# An antibody Fv against a carboxypeptidase regulatory-like domain

A surface that mixes greasy side chains with charged ones poses a chemical problem: a binder must cover the former without stranding the latter away from water. The site studied here, on a carboxypeptidase regulatory-like domain-containing protein from Sphaerotilaceae, combined proline-rich loops, acidic residues and largely nonpolar strands. All structures and outcomes below were computed, and none was tested by experiment.

Target sequence: MELQLLRADGSPAADALVSLSDAPVPMPDLAAVADAAGRVSLELPPLPGRFVFNVWLDGRSHELPCHLATPVDRLVLRLPG

Starting antibody Fv: VH: EVQLVESGGGLVQPGGSLRLSCAASGFSISDVVIHWVRQAPGKGLEWVGWISPVYGMTDYADSVKGRFTISADTSKNTAYLQMNSLRAEDTAVYYCARELKSVWYWGQGTLVTVSS VL: DIQMTQSPSSLSASVGDRVTITCRASQDIFSFLAWYQQKPGKAPKLLIYSASKLQSGVPSRFSGSGSGTDFTLTISSLQPEDFATYYCQQNFQSPKTFGQGTKVEIK

In silico complex, binder last:
């Protein structure tokens, strides 16, 4: 699954650290750093349900819950202001 | 009381097969990830692979991919390591460990010796 | 793969000494690092997770510090039961790699 991370203003959240803190099934620690376009790939289970991401950017941590009705190839996550 | 007990280790010839068991008690393996880690005699620790038992998702180290298979039977609260095409360099103590929220809890290990 | 390099490979120390062991990752692993103690014939025992968090039941003389690529395990006053081999492990990405170990021996 590809994640597109955006800042509150809609610009790419480049270099953000993304980790998976919850998933529909137990998963090991999974983390990656977003590229200059704010994109990161994570090997997530192809399941519907609740995912929670922790995003670290500019010295701040954000917890982003996300509910998927169906498996998706690409997910957009926008950080709050 | 949380416990992991590995079993099934022993002496096996090169090219042979062996199945290890990791029996869990005091928690459900459906709630965790199970890792296998090995340690050759007098050497450091080498990660082998993991499973998410409730879904069956796995990953493996390149050194064992295609030869080893991790599986689980949630009704028996047990994970397994099937080792095929064994080589002398696979000789090690094999540990299973549960991962829950970044914390690993280890079993006591079982010795596998691959020798003619 | 992320390589984990420990230093020193071994050391000799006396009871009461302050012992410092370092671990370097080949790339940024942020704080996804654990420290383990292992005695001969026993399984590894978790001491520190997330670089600096002390595991329940581990004596407070153990502490971990660092982030990014450079990490340190400190034993503030070495006790007789602390003579063992110590390993760092990155838990940032697969394969989950370990340092080669540091053997702490009695002087």

Binder residues carry the prefix H: (heavy chain) or L: (light chain), and unprefixed residues belong to the target. Numbering is sequential along each chain. Each mutant was made from, and compared with, the parent sequence, meaning the best design up to that point.

## Around the target's loops

The first mutation, L:Asn91Arg in CDR-L3, replaced an amide that lay against Asp29 and hydrogen-bonded to it. The binder bearing it outperformed the parent sequence in the prediction. The arginine only grazed Asp29, and L:Phe32 lost its contact with that residue, so the gain may have come from longer-range attraction between opposite charges. This mutant became the parent sequence.

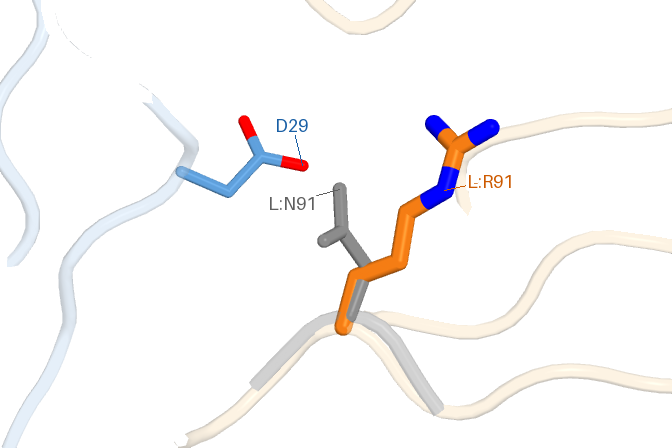
L:Asn91Arg beside Asp29, with the old side chain in gray, the new one in orange and the target in blue. Only one of the repeated predictions is pictured each time, with dashes for its possible hydrogen bonds; the description keeps to bonds found in a majority of the models.

H:Asp59Tyr, in CDR-H2, removed a carboxylate that sat near the similarly charged Glu43. The computed verdict on binding was neutral. Tyrosine scarcely reached Glu43, which suggested that the repulsion had cost little and that the ring added little. The aspartate was retained.

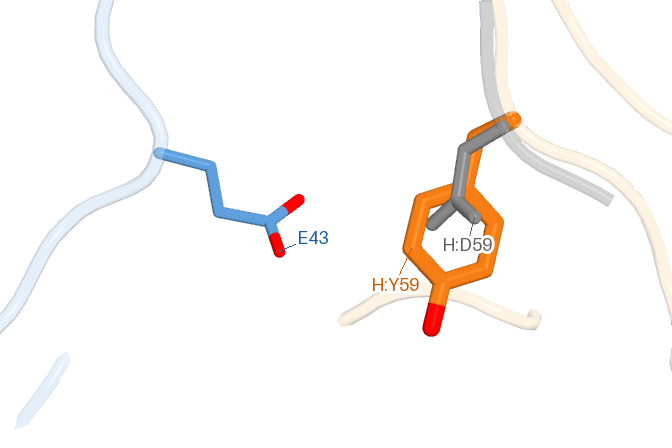
H:Asp59Tyr and the target's Glu43.

H:Val54Ile enlarged a CDR-H2 side chain that rested on Val25 and Pro26. Per the model, it probably did not alter affinity. Isoleucine kept Val25 but gave up Pro26; the extra carbon apparently bought nothing, and valine stayed.

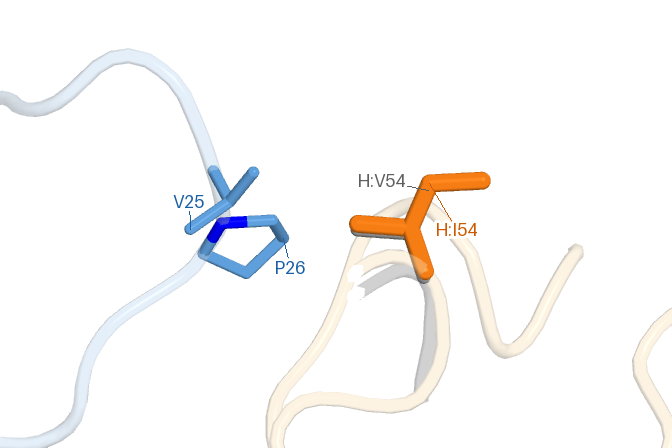
H:Val54Ile with Val25 and Pro26.

H:Ser102Asp, in CDR-H3, replaced a hydroxyl that hydrogen-bonded to Asp29. The model indicated that it likely diminished binding. The bond disappeared and the new carboxylate lay near that of Asp29, so attraction had presumably given way to repulsion. The mutation was dropped.

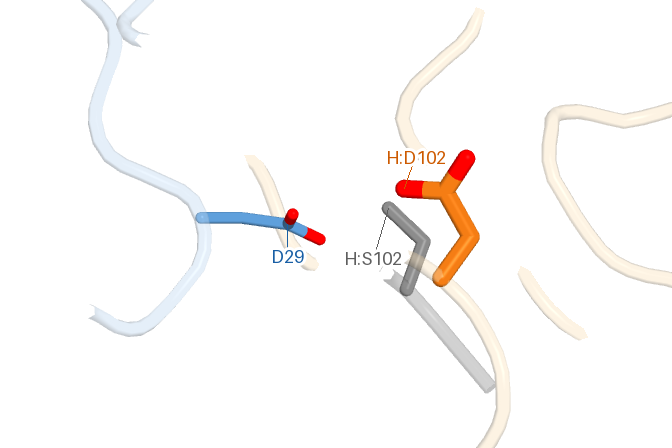
H:Ser102Asp next to Asp29.

## The light-chain contacts

L:Phe32Leu removed a CDR-L1 ring that lay on Ala31. This mutant's predicted engagement with the target faded. Leucine made only a glancing contact with Ala31, probably because it lacked the reach and flat face of the ring. L:Arg91 now pressed against Asp29 and formed a salt bridge, but that did not compensate, and phenylalanine was kept.

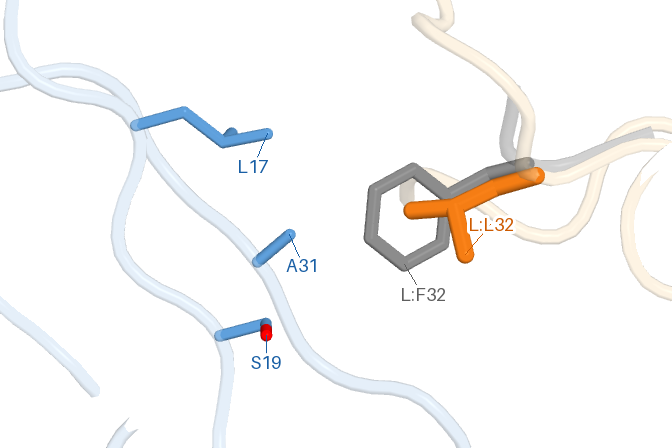
L:Phe32Leu with Leu17, Ser19 and Ala31.

L:Phe30Thr shrank another CDR-L1 aromatic, one that covered Leu17 and Val33. The binder bearing it was predicted to perform like the parent sequence. Threonine held Leu17 but lost Val33. Meanwhile L:Phe32 gained contacts with Ser19 and Asp29, and L:Phe92 formed a main-chain hydrogen bond with Ala31. These gains may have offset the loss of the ring. The parent sequence was unchanged.

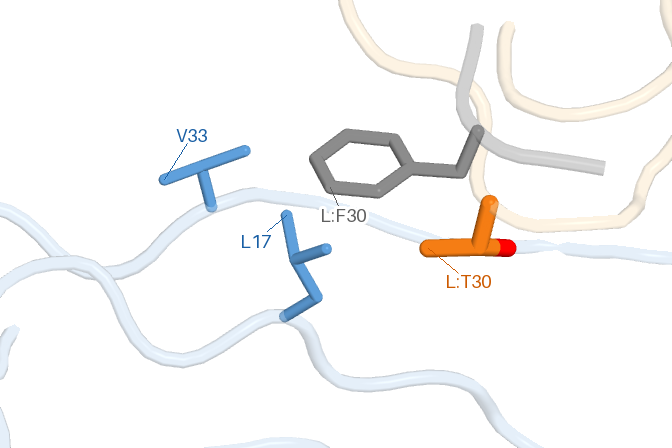
L:Phe30Thr with Leu17 and Val33.

L:Arg91Glu reversed the charge of the residue that grazed Asp29. The predicted effect on binding was unfavorable. Glutamate brought a negative charge close to the aspartate. The resulting order, arginine above both neutral asparagine and acidic glutamate, supported an electrostatic explanation, and arginine remained.

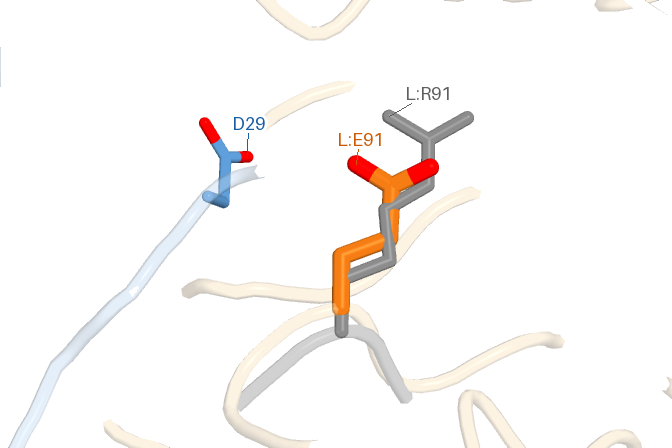
L:Arg91Glu beside Asp29.

## CDR-H2 and CDR-H3

H:Tyr55Leu replaced a ring that nestled among Val25, Pro45, Pro46 and Leu47. According to the model, it probably lowered affinity. Leucine preserved those contacts except the one with Pro46. Aromatic faces stack well against proline rings, and the shorter aliphatic chain seemed unable to span this patch. It was not adopted.

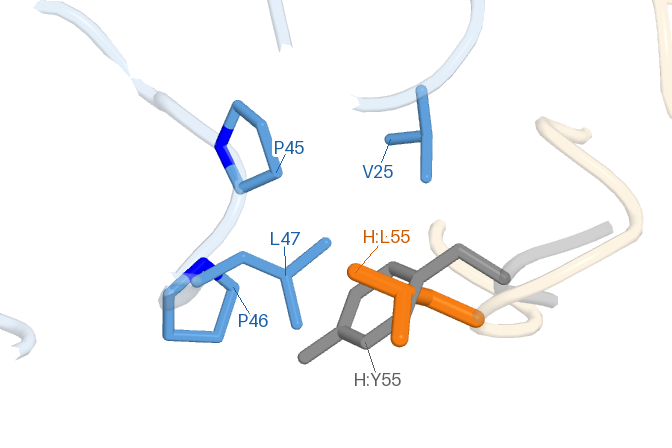
H:Tyr55Leu among Val25, Pro45, Pro46 and Leu47.

H:Ser102Ile exchanged the hydroxyl bonded to Asp29 for a branched hydrocarbon. The calculation suggested weaker binding. Isoleucine, which has no side-chain donor, hardly met Asp29. Unwanted negative charge was therefore not the only way to lose ground here, and serine stayed.

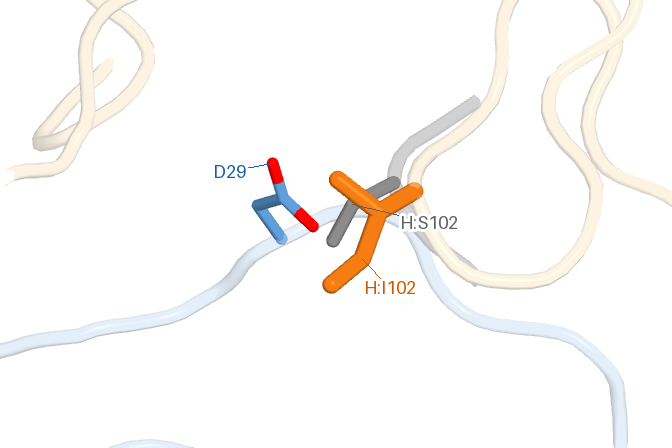
H:Ser102Ile next to Asp29.

H:Ser102Asn put an amide in place of the same hydrogen-bonding hydroxyl. Modelled engagement with the target declined. Yet asparagine still bonded to Asp29, and L:Phe32 gained a contact with Leu17, so the contacts did not explain the result. All the replacements were larger than serine, which hinted that the position needed compactness as well as a donor. Serine was again retained.

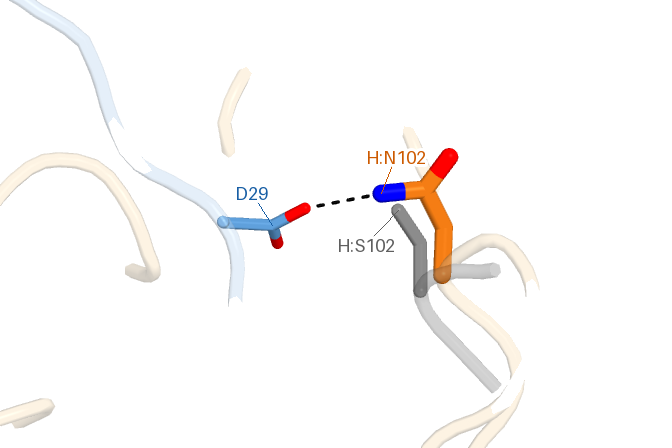
H:Ser102Asn and the target's Asp29.

H:Ser52Ala deleted a CDR-H2 hydroxyl that hydrogen-bonded to the backbone of Pro26. The binder bearing it fell far below the parent sequence in the prediction. Alanine only brushed Pro26, and H:Tyr55 lost its contact with Val25. So large a penalty for removing one oxygen atom suggested that the bond held the two loops in register. The mutant was discarded.

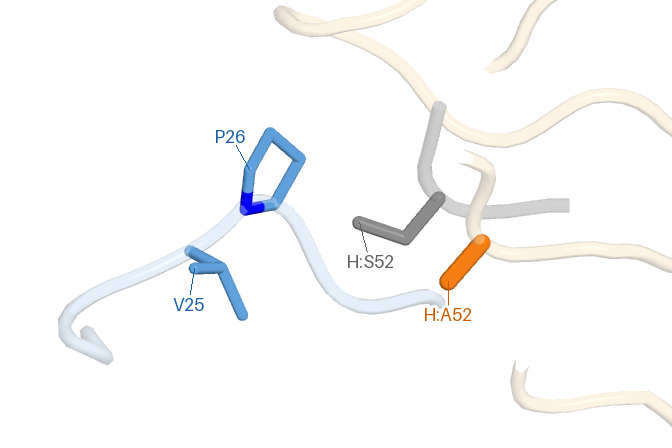
H:Ser52Ala with Val25 and Pro26.

H:Tyr55Trp enlarged the ring set among Val25, Pro45, Pro46 and Leu47. The computed verdict was unfavorable. Tryptophan kept the prolines but traded Val25 and Leu47 for Met27, Glu43 and Leu44, while H:Met57 lost Met27 and Pro45. L:Arg91 again closed on Asp29 in a salt bridge, without rescuing the mutant. The indole appeared to take over its neighbor's space. Tyrosine, seemingly a better fit than either leucine or tryptophan, remained.

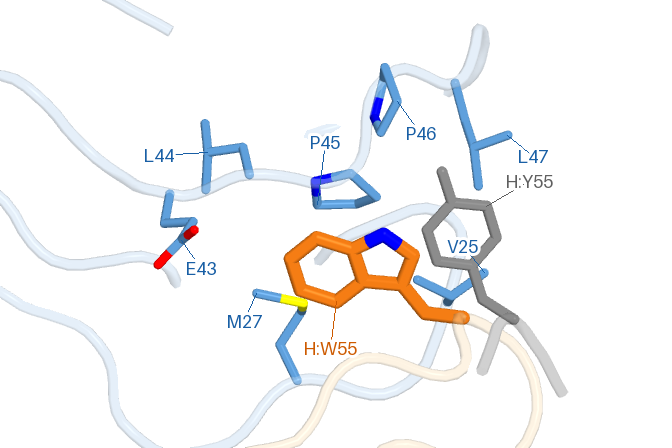
H:Tyr55Trp with Val25, Met27 and the stretch from Glu43 to Leu47.

## The strand surface around Leu17

L:Phe30Leu substituted an aliphatic chain for the ring on Leu17 and Val33. Per the model, it probably boosted affinity. Leucine kept Leu17 and reached Trp56 in place of Val33. L:Asp28 also settled against Leu17, and L:Phe32 moved from Ala31 to Ser19 and Asp29. Threonine had brought the same new L:Phe32 contacts without a net gain, so leucine's advantage plausibly lay in dispensing with the ring while remaining long and greasy enough to meet Trp56. This mutant became the parent sequence, carrying L:Asn91Arg with it.

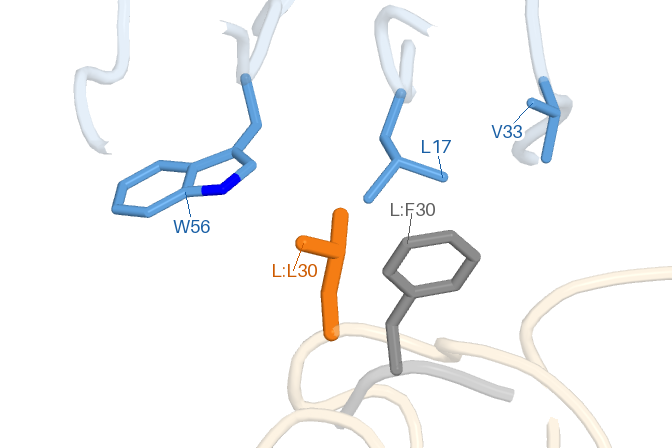
L:Phe30Leu with Leu17, Val33 and Trp56.

L:Phe92Tyr added a hydroxyl to a CDR-L3 ring that now covered Leu17, Ala31, Ala32 and Val33, at a residue whose main chain bonded to that of Ala31. The model indicated greatly diminished binding. Tyrosine kept the main-chain bond and both alanine contacts, and it even gained a hydrogen bond to the backbone of Ala32. However, it lost Leu17 and Val33, and L:Asp28 also left Leu17. Accommodating the hydroxyl had probably drawn the ring off a hydrophobic patch worth more than the new bond. Phenylalanine was kept.

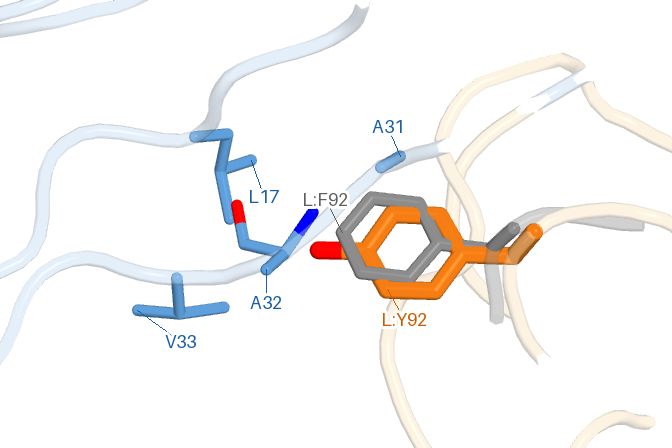
L:Phe92Tyr with Leu17, Ala31, Ala32 and Val33.

## CDR-H1

H:Val33Leu lengthened a side chain lying against Pro26, Met27 and Pro28. This mutant's predicted engagement with the target weakened. Leucine touched the same residues, and L:Arg91 moved against Asp29, but H:Ser52 lost its hydrogen bond to Pro26 and H:Val54 lost contact with that proline. The added bulk probably nudged the target loop away from CDR-H2, breaking the bond already implicated by H:Ser52Ala. Valine stayed.

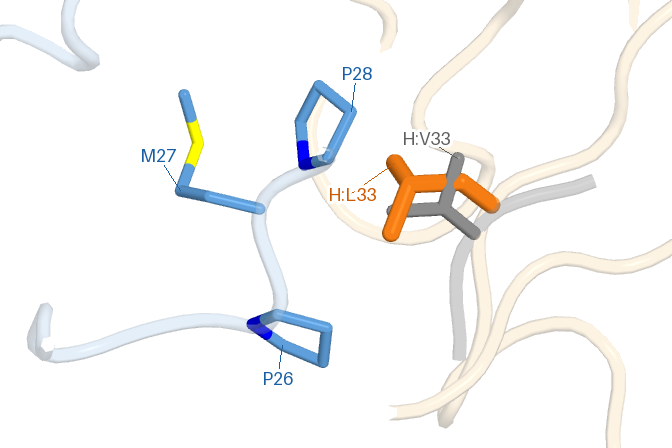
H:Val33Leu against Pro26, Met27 and Pro28.

H:Ser30Ala removed a hydroxyl from a residue at the fringe of Pro26. The binder bearing it was predicted to match the parent sequence. Alanine was equally peripheral, and the only other difference was that H:Asp59 lay near Glu43. This hydroxyl apparently contributed little, and the mutation was not carried forward.

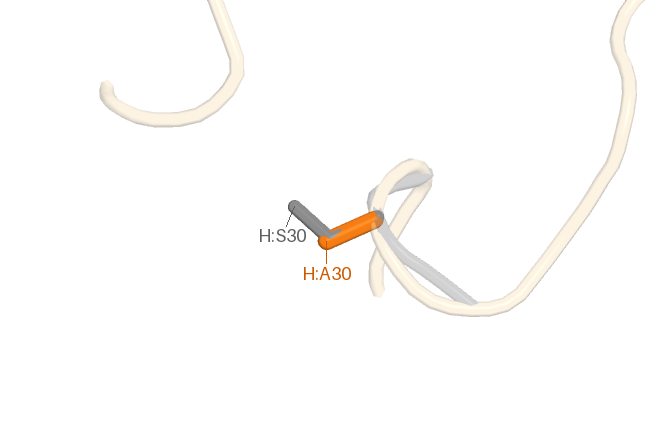
H:Ser30Ala, with no target residue near enough to be drawn.

## What the target asks of a binder

The best design was the double mutant L:Phe30Leu/L:Asn91Arg. It was predicted to bind far better than the starting antibody, and its interface was modelled with confidence.

Final antibody Fv: VH: EVQLVESGGGLVQPGGSLRLSCAASGFSISDVVIHWVRQAPGKGLEWVGWISPVYGMTDYADSVKGRFTISADTSKNTAYLQMNSLRAEDTAVYYCARELKSVWYWGQGTLVTVSS VL: DIQMTQSPSSLSASVGDRVTITCRASQDILSFLAWYQQKPGKAPKLLIYSASKLQSGVPSRFSGSGSGTDFTLTISSLQPEDFATYYCQQRFQSPKTFGQGTKVEIK

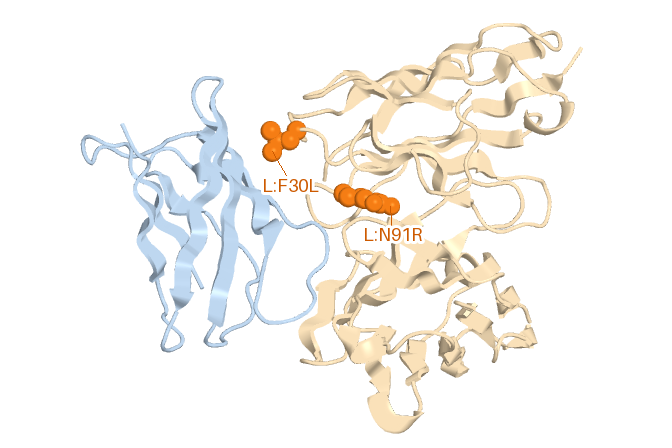
The final complex, with the target in pale blue, the binder in pale orange and the side chains that differ from the start as orange spheres.

Along the loop from Val25 to Pro28, the predictions favored a close fit: serine at H:52 to bond with the Pro26 backbone, a compact valine at H:33, and tyrosine at H:55 to reach across to Pro45, Pro46 and Leu47. H:Trp50 and H:Met57 also lined this region but were never varied.

Around Asp29, they favored a small donor at H:102 and a positive charge at L:91. The untested H:Glu99 and L:Lys96 bonded to the backbone of that aspartate. On the strands, they favored leucine at L:30 against Leu17 and Trp56, an aromatic ring at L:32, and phenylalanine at L:92. The substitutions tried at H:30, H:54 and H:59 made little computed difference.

The predictions disfavored new acidic side chains near Asp29, extra bulk at H:33 or H:102, a smaller or larger replacement for H:Tyr55, and above all the loss of the hydroxyl at H:52 or the addition of one at L:92.